Q: What is the target?

A: It is an mRNA interferase from Acrocarpospora, possibly just one domain, and the binder is a nanobody. Structures and effects on binding all come from computation, with no experimental measurement behind them.

Q: Here is the target sequence: MKVQQGEIWFTNLGDPIGTEQGSERPTVIISSDDFNRISRDLVIVVPLTTRDRGWESHIPVSLDQTRLRKPSWAMVQQVRSVSIERFRFPMGRVSNEMVDQIVSMLGRLL

The starting nanobody is: QVQLVESGGGLVQPGGSLRLSCVASGFINSFYSMNWFRQAPGKEREFVAGVLRLDNLIYYADSVKGRFTVSRDDAKNTVYLQMNSLKPEDTGVYYCKREHAFRNYGLWGQGTQVTVSS

Folding the sequences together gives this model.
């Protein structure tokens, strides 16, 4: 497994069957490194958006250590699993603190 | 709070077998992985084997595949590592690690020594 928690990948979220409209966008890996190692292919991600909708479940992402070009928000309520084969190219990573914020928000939604 | 205690290590001849246990005290839910790591003198810790409890997915490092088997007893909060056909290069301190599916700050046990020598 070549990916780590906190990495940002430009990701094809479209359904491979063709009707899912997940568009191509950055995603943040939030599954832990041991989870990713054991699962091998499947990781859990949260997609990013450049639209500030003001929703509490959208967490602003610091651009430090990233290749993001615009202010971005993690859309925690749109958490999903994806195969790492959906990843196109890396875009840096978020801090451990940012991952903790995303995971904590996910816990509040559950 | 949760603590992990490894046991079952010892001195064994090449080709021998040992069974390690890792007992977790306190509550563990299905969102945790349980992992075995080992550290030889002068080297970094390396992954040996792990299990995702929820799906019972098990993964082995290539160096131990076919020789080591992970099993568990959920009623006792225990994970086992059956080590067969032991080699001198398996020598090291074996650590149990618990890690949440979403948090990288895993909980480590204190380790148990395994020594394989003639």
């Amino acid at each position: 497994m070549k990916v780590q928690q906190g990495e940002i990948w430009f990701t094809n979220l479209g359904d491979p069957i063709g009707t899912e409209q997940g568009s191509e966008r950055p995603t943040v890996i939030i599954s832990s490194d041991d989870f990713n190692r054991i699962s091998r292919d499947l990781v859990i991600v949260v997609p990013l958006t450049t639209r500030d909708r003001g929703w509490e479940s959208h967490i602003p992402v610091s651009l430090d250590q990233t290749r993001l070009r615009k202010p971005s928000w993690a859309m925690v309520q749109q958490v999903r699993s994806v195969s790492i084969e959906r990843f196109r190219f890396p875009m840096g990573r978020v801090s451990n603190e940012m991952v903790d914020q995303i995971v904590s928000m996910l816990g509040r939604l559950l | 709070q949760v603590q992990l205690v490894e046991s079952g290590g010892g001195l064994v001849q090449p080709g021998g077998s040992l069974r390690l246990s890792c007992v977790a005290s306190g509550f563990i839910n299905s969102f945790y992985s349980m992992n075995w790591f080992r550290q030889a003198p002068g080297k970094e810790r390396e992954f040996v084997a792990g299990v995702l409890r929820l799906d019972n997915l098990i993964y082995y490092a290539d160096s131990v595949k076919g020789r080591f088997t992970v099993s568990r007893d959920d009623a006792k909060n225990t994970v086992y590592l059956q080590m067969n056909s032991l080699k001198p290069e398996d020598t090291g301190v074996y650590y149990c690690k618990r890690e949440h599916a979403f948090r990288n700050y895993g909980l480590w046990g204190q380790g148990t020594q395994v020594t394989v020598s003639s």

Numbering each chain sequentially, without an antibody scheme, where is the site?

A: The nanobody starts over the target's Ser32 and the helical stretch containing Asp33, Asp34, Phe35 and Ile38. Its CDR3 also reaches the target's Gln5 and a hydrophobic patch of Ile30, Ile44, Val103 and Leu106. Each variant is compared with the parent sequence, meaning the best design up to that point.

Q: What does N104P do in CDR3?

A: It ranks far worse. The binder's Asn104 hydrogen-bonds to the target's Gln5 and Asp33, whereas the proline variant has no reliable placement. Proline lacks both the side-chain amide and a backbone NH, and it constrains the loop, any of which could matter.

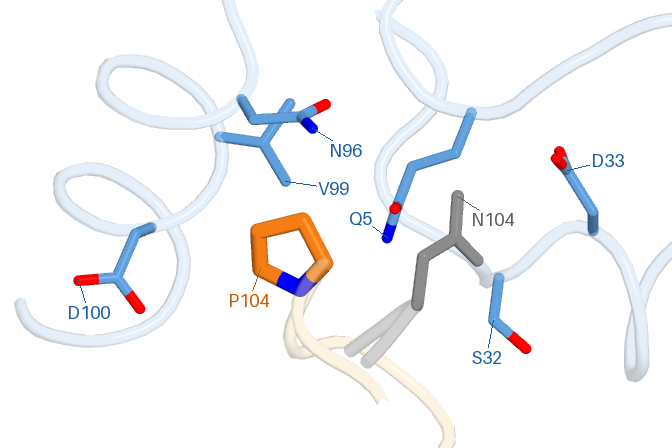
N104P near the target's Gln5, Ser32 and Asp33, with the old side chain gray, the new one orange and target residues blue. Throughout, dashed lines are the polar contacts of just the one model drawn; the discussion ignores those that don't recur across predictions.

Q: And N104P together with L57V in CDR2?

A: The pair is predicted to diminish binding greatly. The binder's Leu57 only grazes the target's Ile38, and the variant cannot be placed with confidence. Proline alone does the same, so this says little about valine.

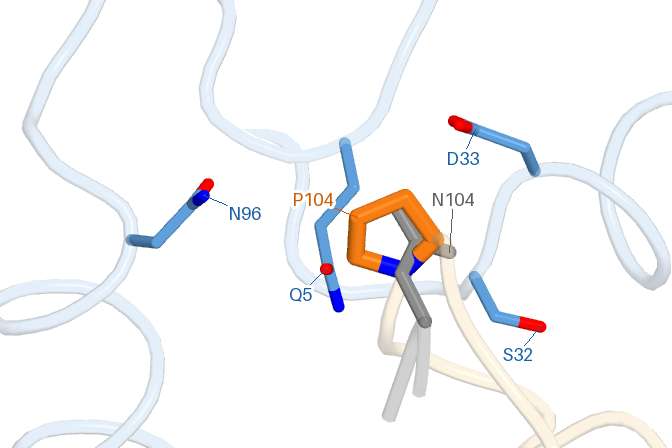
N104P laid onto the earlier pose, near the target's Gln5, Ser32 and Asp33.

Q: What about N104P with L52I, also in CDR2?

A: The modelled interaction gets much weaker. The binder's Leu52 rests against the target's Phe35 and Ile38, but the variant's position is uncertain, and proline masks any effect of isoleucine. The starting design remains the parent sequence.

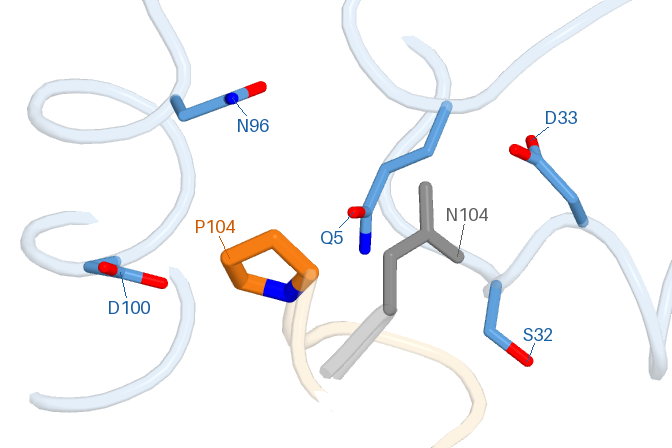
N104P laid onto the earlier pose, beside the target's Gln5, Asp33 and Asp100.

Q: How does F102I fare in CDR3?

A: It ranks far worse. The binder's Phe102 lies against the target's Ile30, Ser31, Ile44, Val103 and Leu106, with its backbone bonded to Gln5. Isoleucine yields no dependable arrangement, suggesting that a smaller, branched side chain cannot stand in for the broad ring.

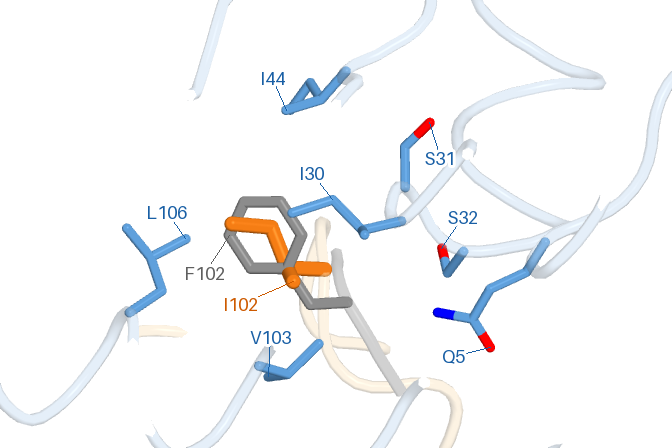
F102I among the target's Ile30, Ile44, Val103 and Leu106.

Q: What happens with E99Q and A101V, both in CDR3?

A: Together they are predicted to boost binding, and both enter the parent sequence. The binder's Glu99 hydrogen-bonds to the target's Ser32 but puts a negative charge near Asp34; neutral Gln99 lies against Ile38 instead. The binder's Val101 keeps alanine's backbone bonds to the target's Ser32 and adds contact with Phe35 and Ile44.

The nanobody also shifts, bringing its Phe31 onto the target's Leu106 and Leu110 while its Asn35 leaves Asp34. Less repulsion and more nonpolar contact may both help, but their shares cannot be separated.

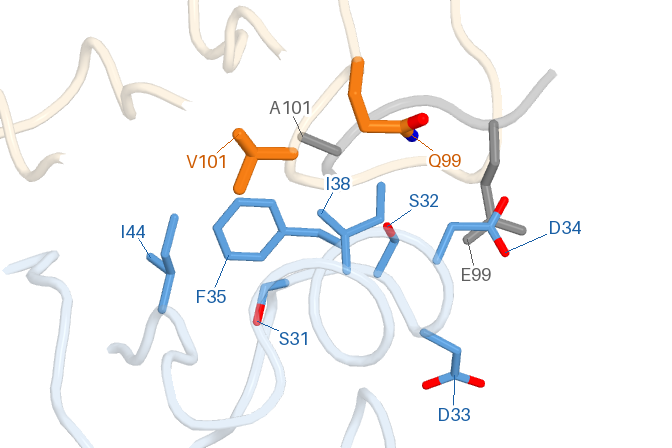
E99Q and A101V with the target's Ser32, Asp34, Phe35, Ile38 and Ile44.

Q: What follows from F31Y in CDR1?

A: The modelled interaction gets weaker. The binder's Phe31 meets the target's Leu106 and Leu110, but tyrosine holds no lasting contact, and the nanobody moves, recovering some of its starting contacts. The added hydroxyl probably suits those leucines poorly.

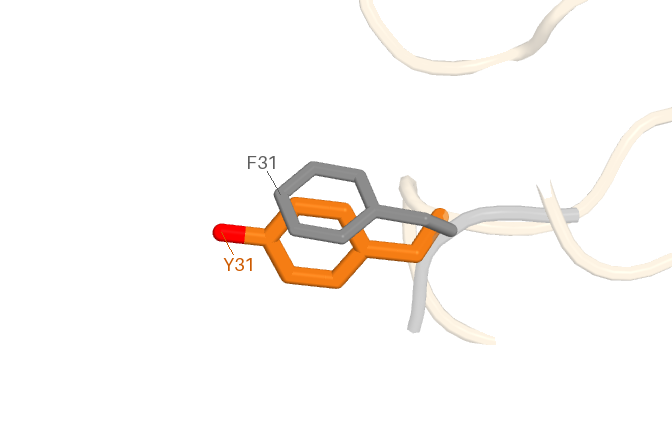
F31Y with the earlier binder laid onto the new pose, and no target residue near enough to draw.

Q: And N104P in the current parent sequence?

A: It ranks far worse here too. The binder's Asn104 now hydrogen-bonds to the target's Ser32 and the backbone of Asp34. Proline gives up those bonds and lies against the target's Asn96 and Asp100, apparently a poor exchange.

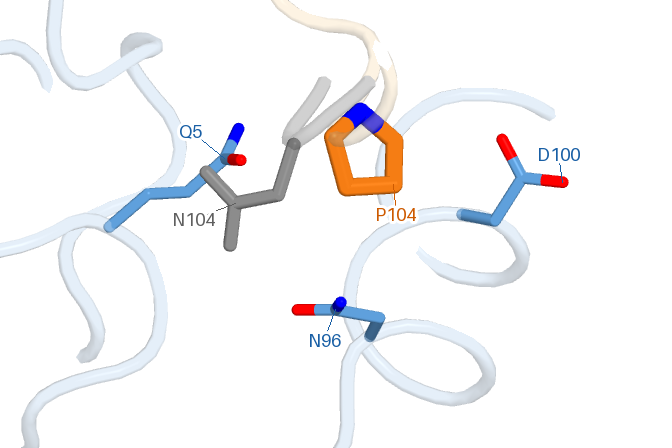
N104P with the earlier binder laid onto the new pose, near the target's Gln5, Asn96 and Asp100.

Q: What does L52V do in CDR2?

A: It ranks better and is kept. Leucine touches the target's Phe35 and Ile44, valine only Phe35. Meanwhile the binder's Asp55 gains a hydrogen bond to the backbone of the target's Ser81, so the shorter side chain may let CDR2 settle more favorably.

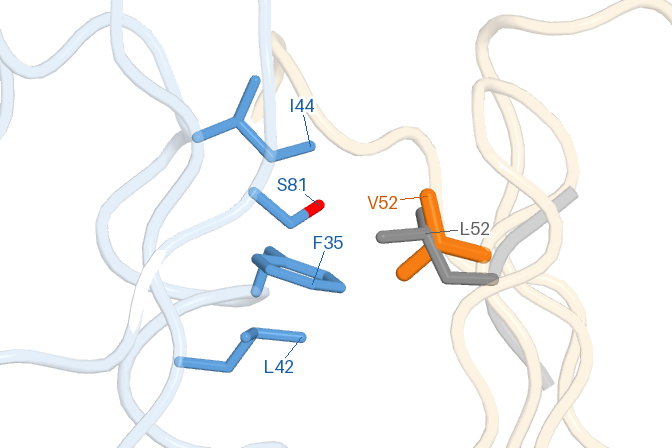
L52V beside the target's Phe35, Leu42, Ile44 and Ser81.

Q: How about L57V by itself?

A: The modelled interaction gets stronger, and this substitution is carried forward. Valine preserves leucine's contact with the target's Leu42 and adds Ser81, perhaps fitting more snugly against these strand residues. A substitution from an unfavorable pair can thus be useful in another setting.

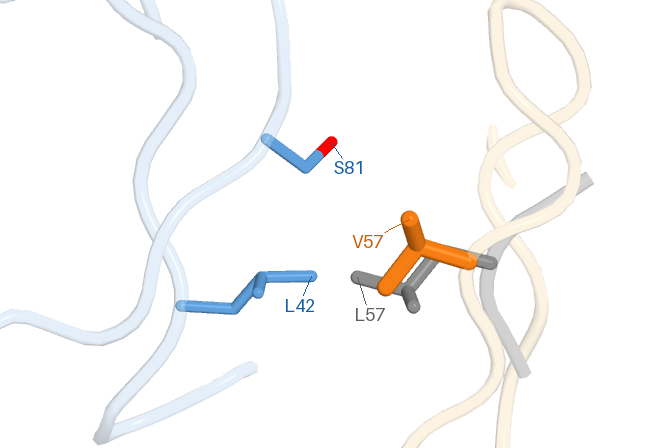
L57V next to the target's Leu42 and Ser81.

Q: What is the result of F102L in CDR3?

A: Predicted binding diminishes sharply. The binder's Phe102 still sits among the target's Ile30, Ile44, Val103 and Leu106, and with leucine no trustworthy complex emerges. Taken with isoleucine, this suggests that the patch needs the ring's size or flatness as well as hydrophobicity.

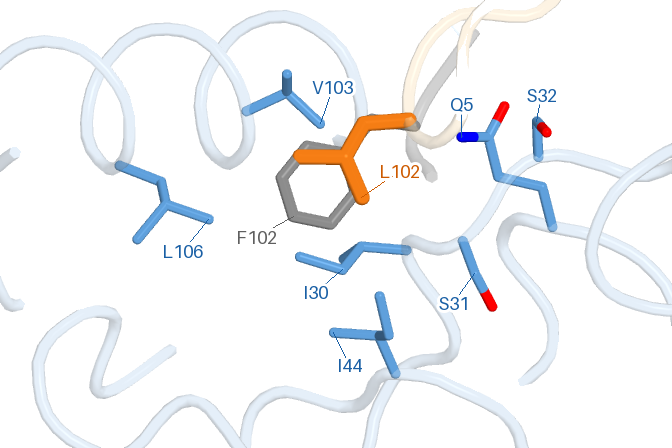
F102L among the target's Ile30, Ile44, Val103 and Leu106.

Q: And Y105G, further along CDR3?

A: This variant ranks worse. Tyrosine only brushes the target's Asp34, and glycine makes a backbone hydrogen bond to it. However, the binder loses the salt bridge from its Arg103 to the target's Asp100, and the bond from its Asn104 to the target's Ser32. Glycine's flexibility may unsettle these neighbors.

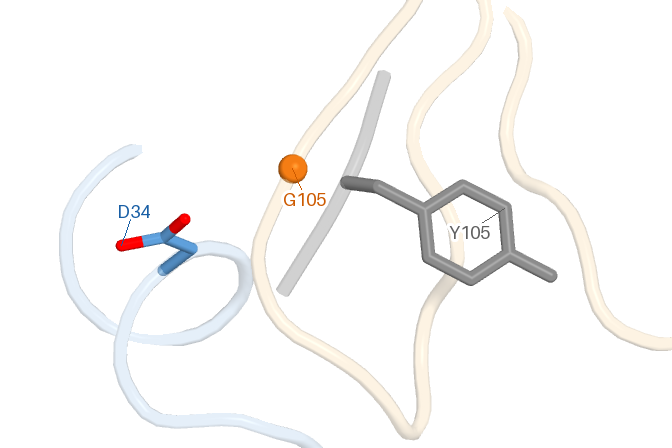
Y105G near the target's Asp34.

Q: What about R53I in CDR2?

A: It is predicted to boost binding and joins the parent sequence. Neither arginine nor isoleucine keeps in touch with the target. The binder's Ser30 newly meets the target's Leu110, hinting at an indirect effect, but the contacts leave the gain largely unexplained.

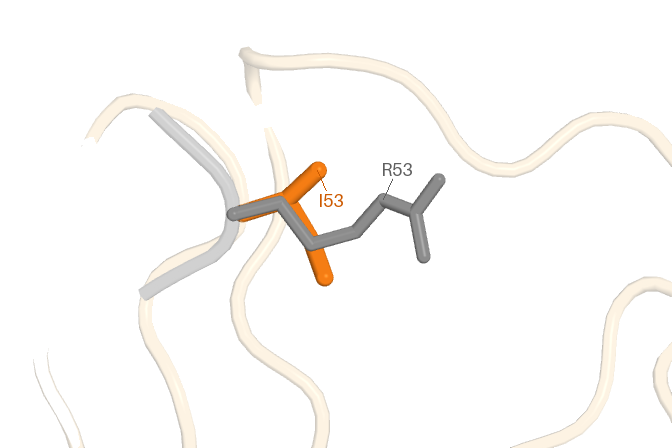
R53I, with no target residue close enough to draw.

Q: How does N104Q compare in CDR3?

A: The modelled interaction gets much weaker. Asparagine bonds to the target's Ser32 and the backbone of Asp33 and Asp34; glutamine, one methylene longer, bonds to Gln5 instead. The binder's Lys97 gains a salt bridge to the target's Asp34, but CDR1 loses contacts with the target's Leu106, Gly107 and Leu110. The amide's exact reach seems to matter.

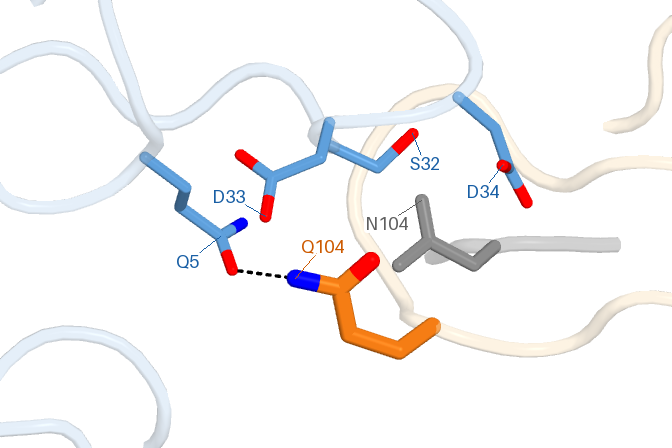
N104Q with the target's Gln5, Ser32, Asp33 and Asp34.

Q: What does L54Q do in CDR2?

A: It ranks far worse. The binder's Leu54 nestles against the target's Ile44 and Val79, while glutamine leaves both and touches Leu110. A polar amide is probably a poor partner for these hydrocarbon side chains.

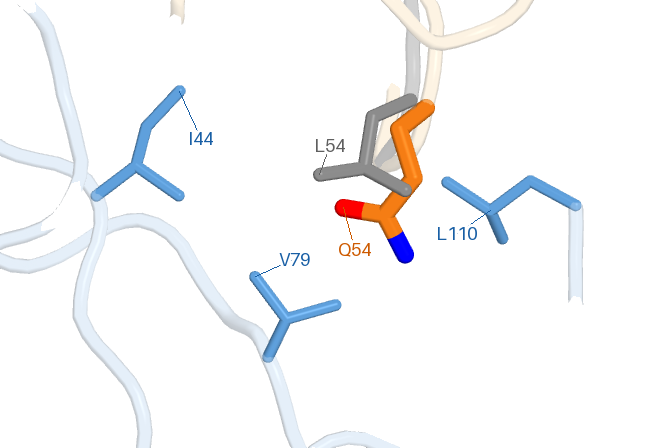
L54Q near the target's Ile44, Val79 and Leu110.

Q: And its neighbor, with D55A?

A: That substitution is predicted to diminish binding greatly. The binder's Asp55 hydrogen-bonds to the target's Ser81, at both side chain and backbone. Alanine's methyl cannot do so, and the binder's Val57 also loses contact with that serine, suggesting that aspartate anchors this part of CDR2.

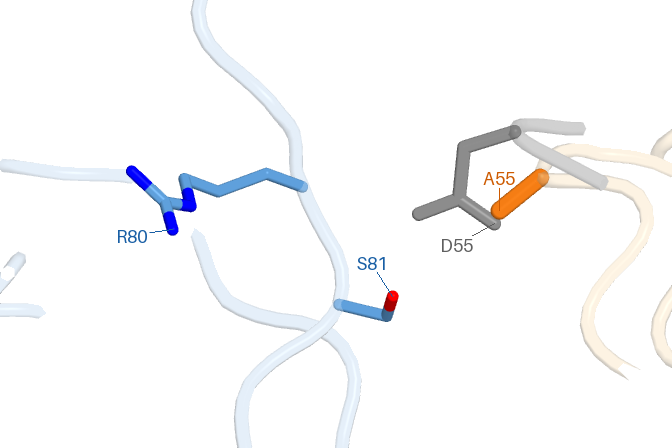
D55A beside the target's Arg80 and Ser81.

Q: What happens with Y59G in CDR2 plus R103K in CDR3?

A: The pair ranks far worse. The binder's Tyr59 covers the target's Phe35, Ser39 and Leu42, whereas glycine only skims Ile38. The binder's Arg103 has a backbone bond to the target's Ser32, which lysine hardly contacts. The nanobody shifts, and CDR1 loses contacts. Removing the ring is a plausible cause, but neither substitution is isolated.

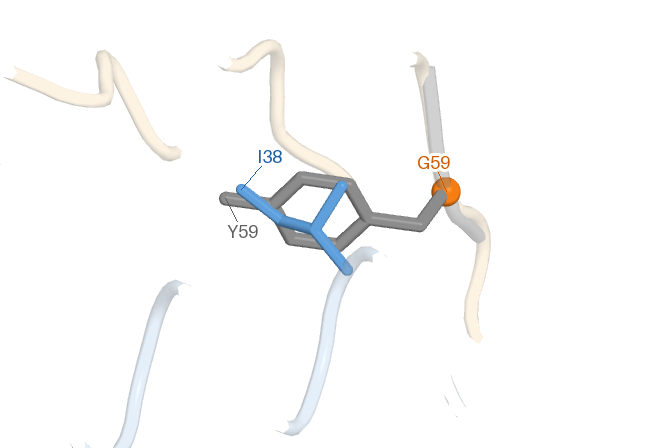
Y59G with the earlier binder laid onto the new pose, near the target's Ile38.

Q: How does F31M fare in CDR1?

A: The modelled interaction stays about the same, so phenylalanine remains. Methionine keeps its contacts with the target's Gly107 and Leu110 but drops Leu106. Considering tyrosine too, nonpolar character seems to matter more here than a ring.

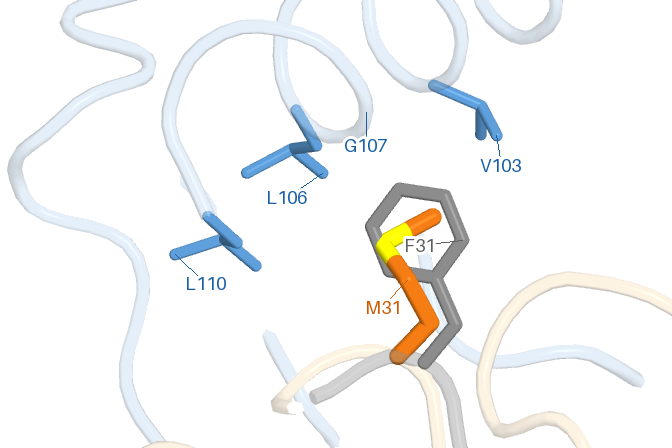
F31M near the target's Leu106, Gly107 and Leu110.

Q: What about L54F in CDR2?

A: It ranks about level, and leucine stays. Phenylalanine retains the target's Ile44 and Val79 and also reaches Arg80 and Leu110. Alongside glutamine, this suggests that the position needs hydrophobicity, with no clear reward for extra bulk.

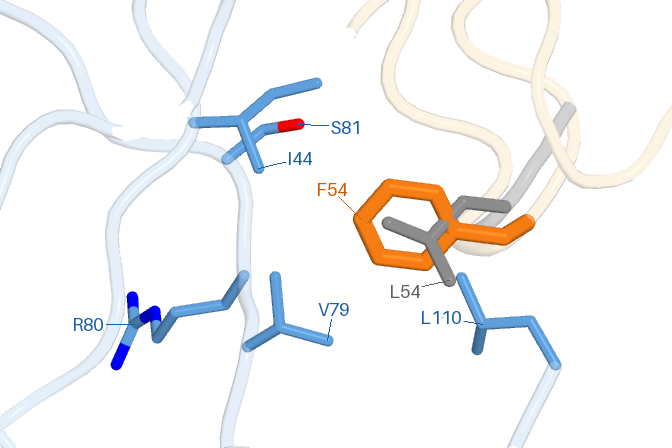
L54F with the target's Ile44, Val79, Arg80 and Leu110.

Q: And V57F in the same loop?

A: Predicted binding is essentially unchanged, and valine is retained. Both side chains meet the target's Leu42 and Ser81, while gains and losses elsewhere may cancel. Since a large ring is tolerated, small size alone does not explain valine's advantage over leucine.

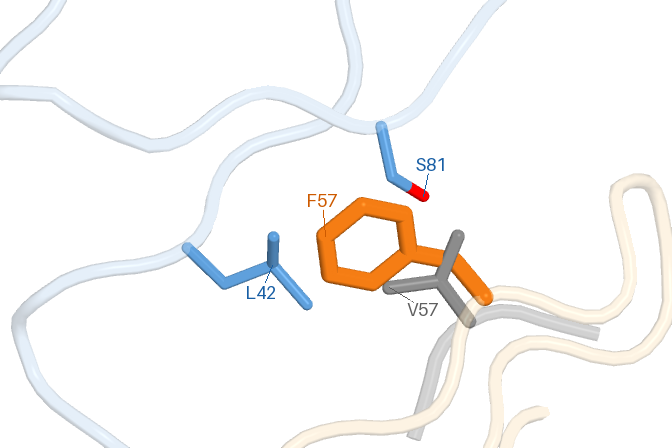
V57F beside the target's Leu42 and Ser81.

Q: Which design is best overall?

A: The one carrying L52V, R53I, L57V, E99Q and A101V. It ranks far better than the start, and its interface is predicted with confidence.

Its sequence is: QVQLVESGGGLVQPGGSLRLSCVASGFINSFYSMNWFRQAPGKEREFVAGVVILDNVIYYADSVKGRFTVSRDDAKNTVYLQMNSLKPEDTGVYYCKRQHVFRNYGLWGQGTQVTVSS

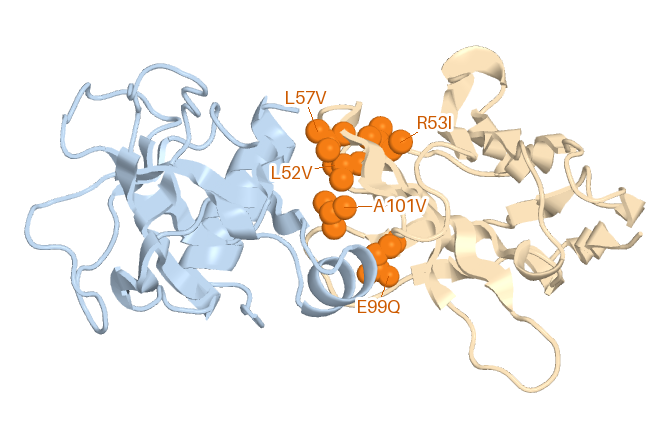
The final complex, with the target pale blue, the binder pale orange and side chains that differ from the start as orange spheres.

Q: What does this target want from a binder?

A: The predictions favor nonpolar coverage held in place by precise hydrogen bonds. The binder's Phe102 supplies a ring for the target's Ile30, Ile44, Val103 and Leu106. Binder position 54 wants leucine or phenylalanine against the target's Ile44 and Val79, and binder position 31 wants phenylalanine or methionine by the target's Leu110. Valine suits binder position 52, at the target's Phe35, and valine or phenylalanine suits 57, at the target's Leu42.

The main polar anchors appear to be the binder's Asn104, at the target's Ser32 to Asp34, and the binder's Asp55, at the target's Ser81. The binder's Gln99 and Val101 are favored as a pair, and its Ile53 for unclear reasons. Keeping its Tyr59 and Arg103 is prudent, though the evidence covers only their joint replacement.

In the binder, the predictions argue against proline or glutamine at 104, leucine or isoleucine at 102, added polar groups at 31 or 54, alanine at 55 and glycine at 105.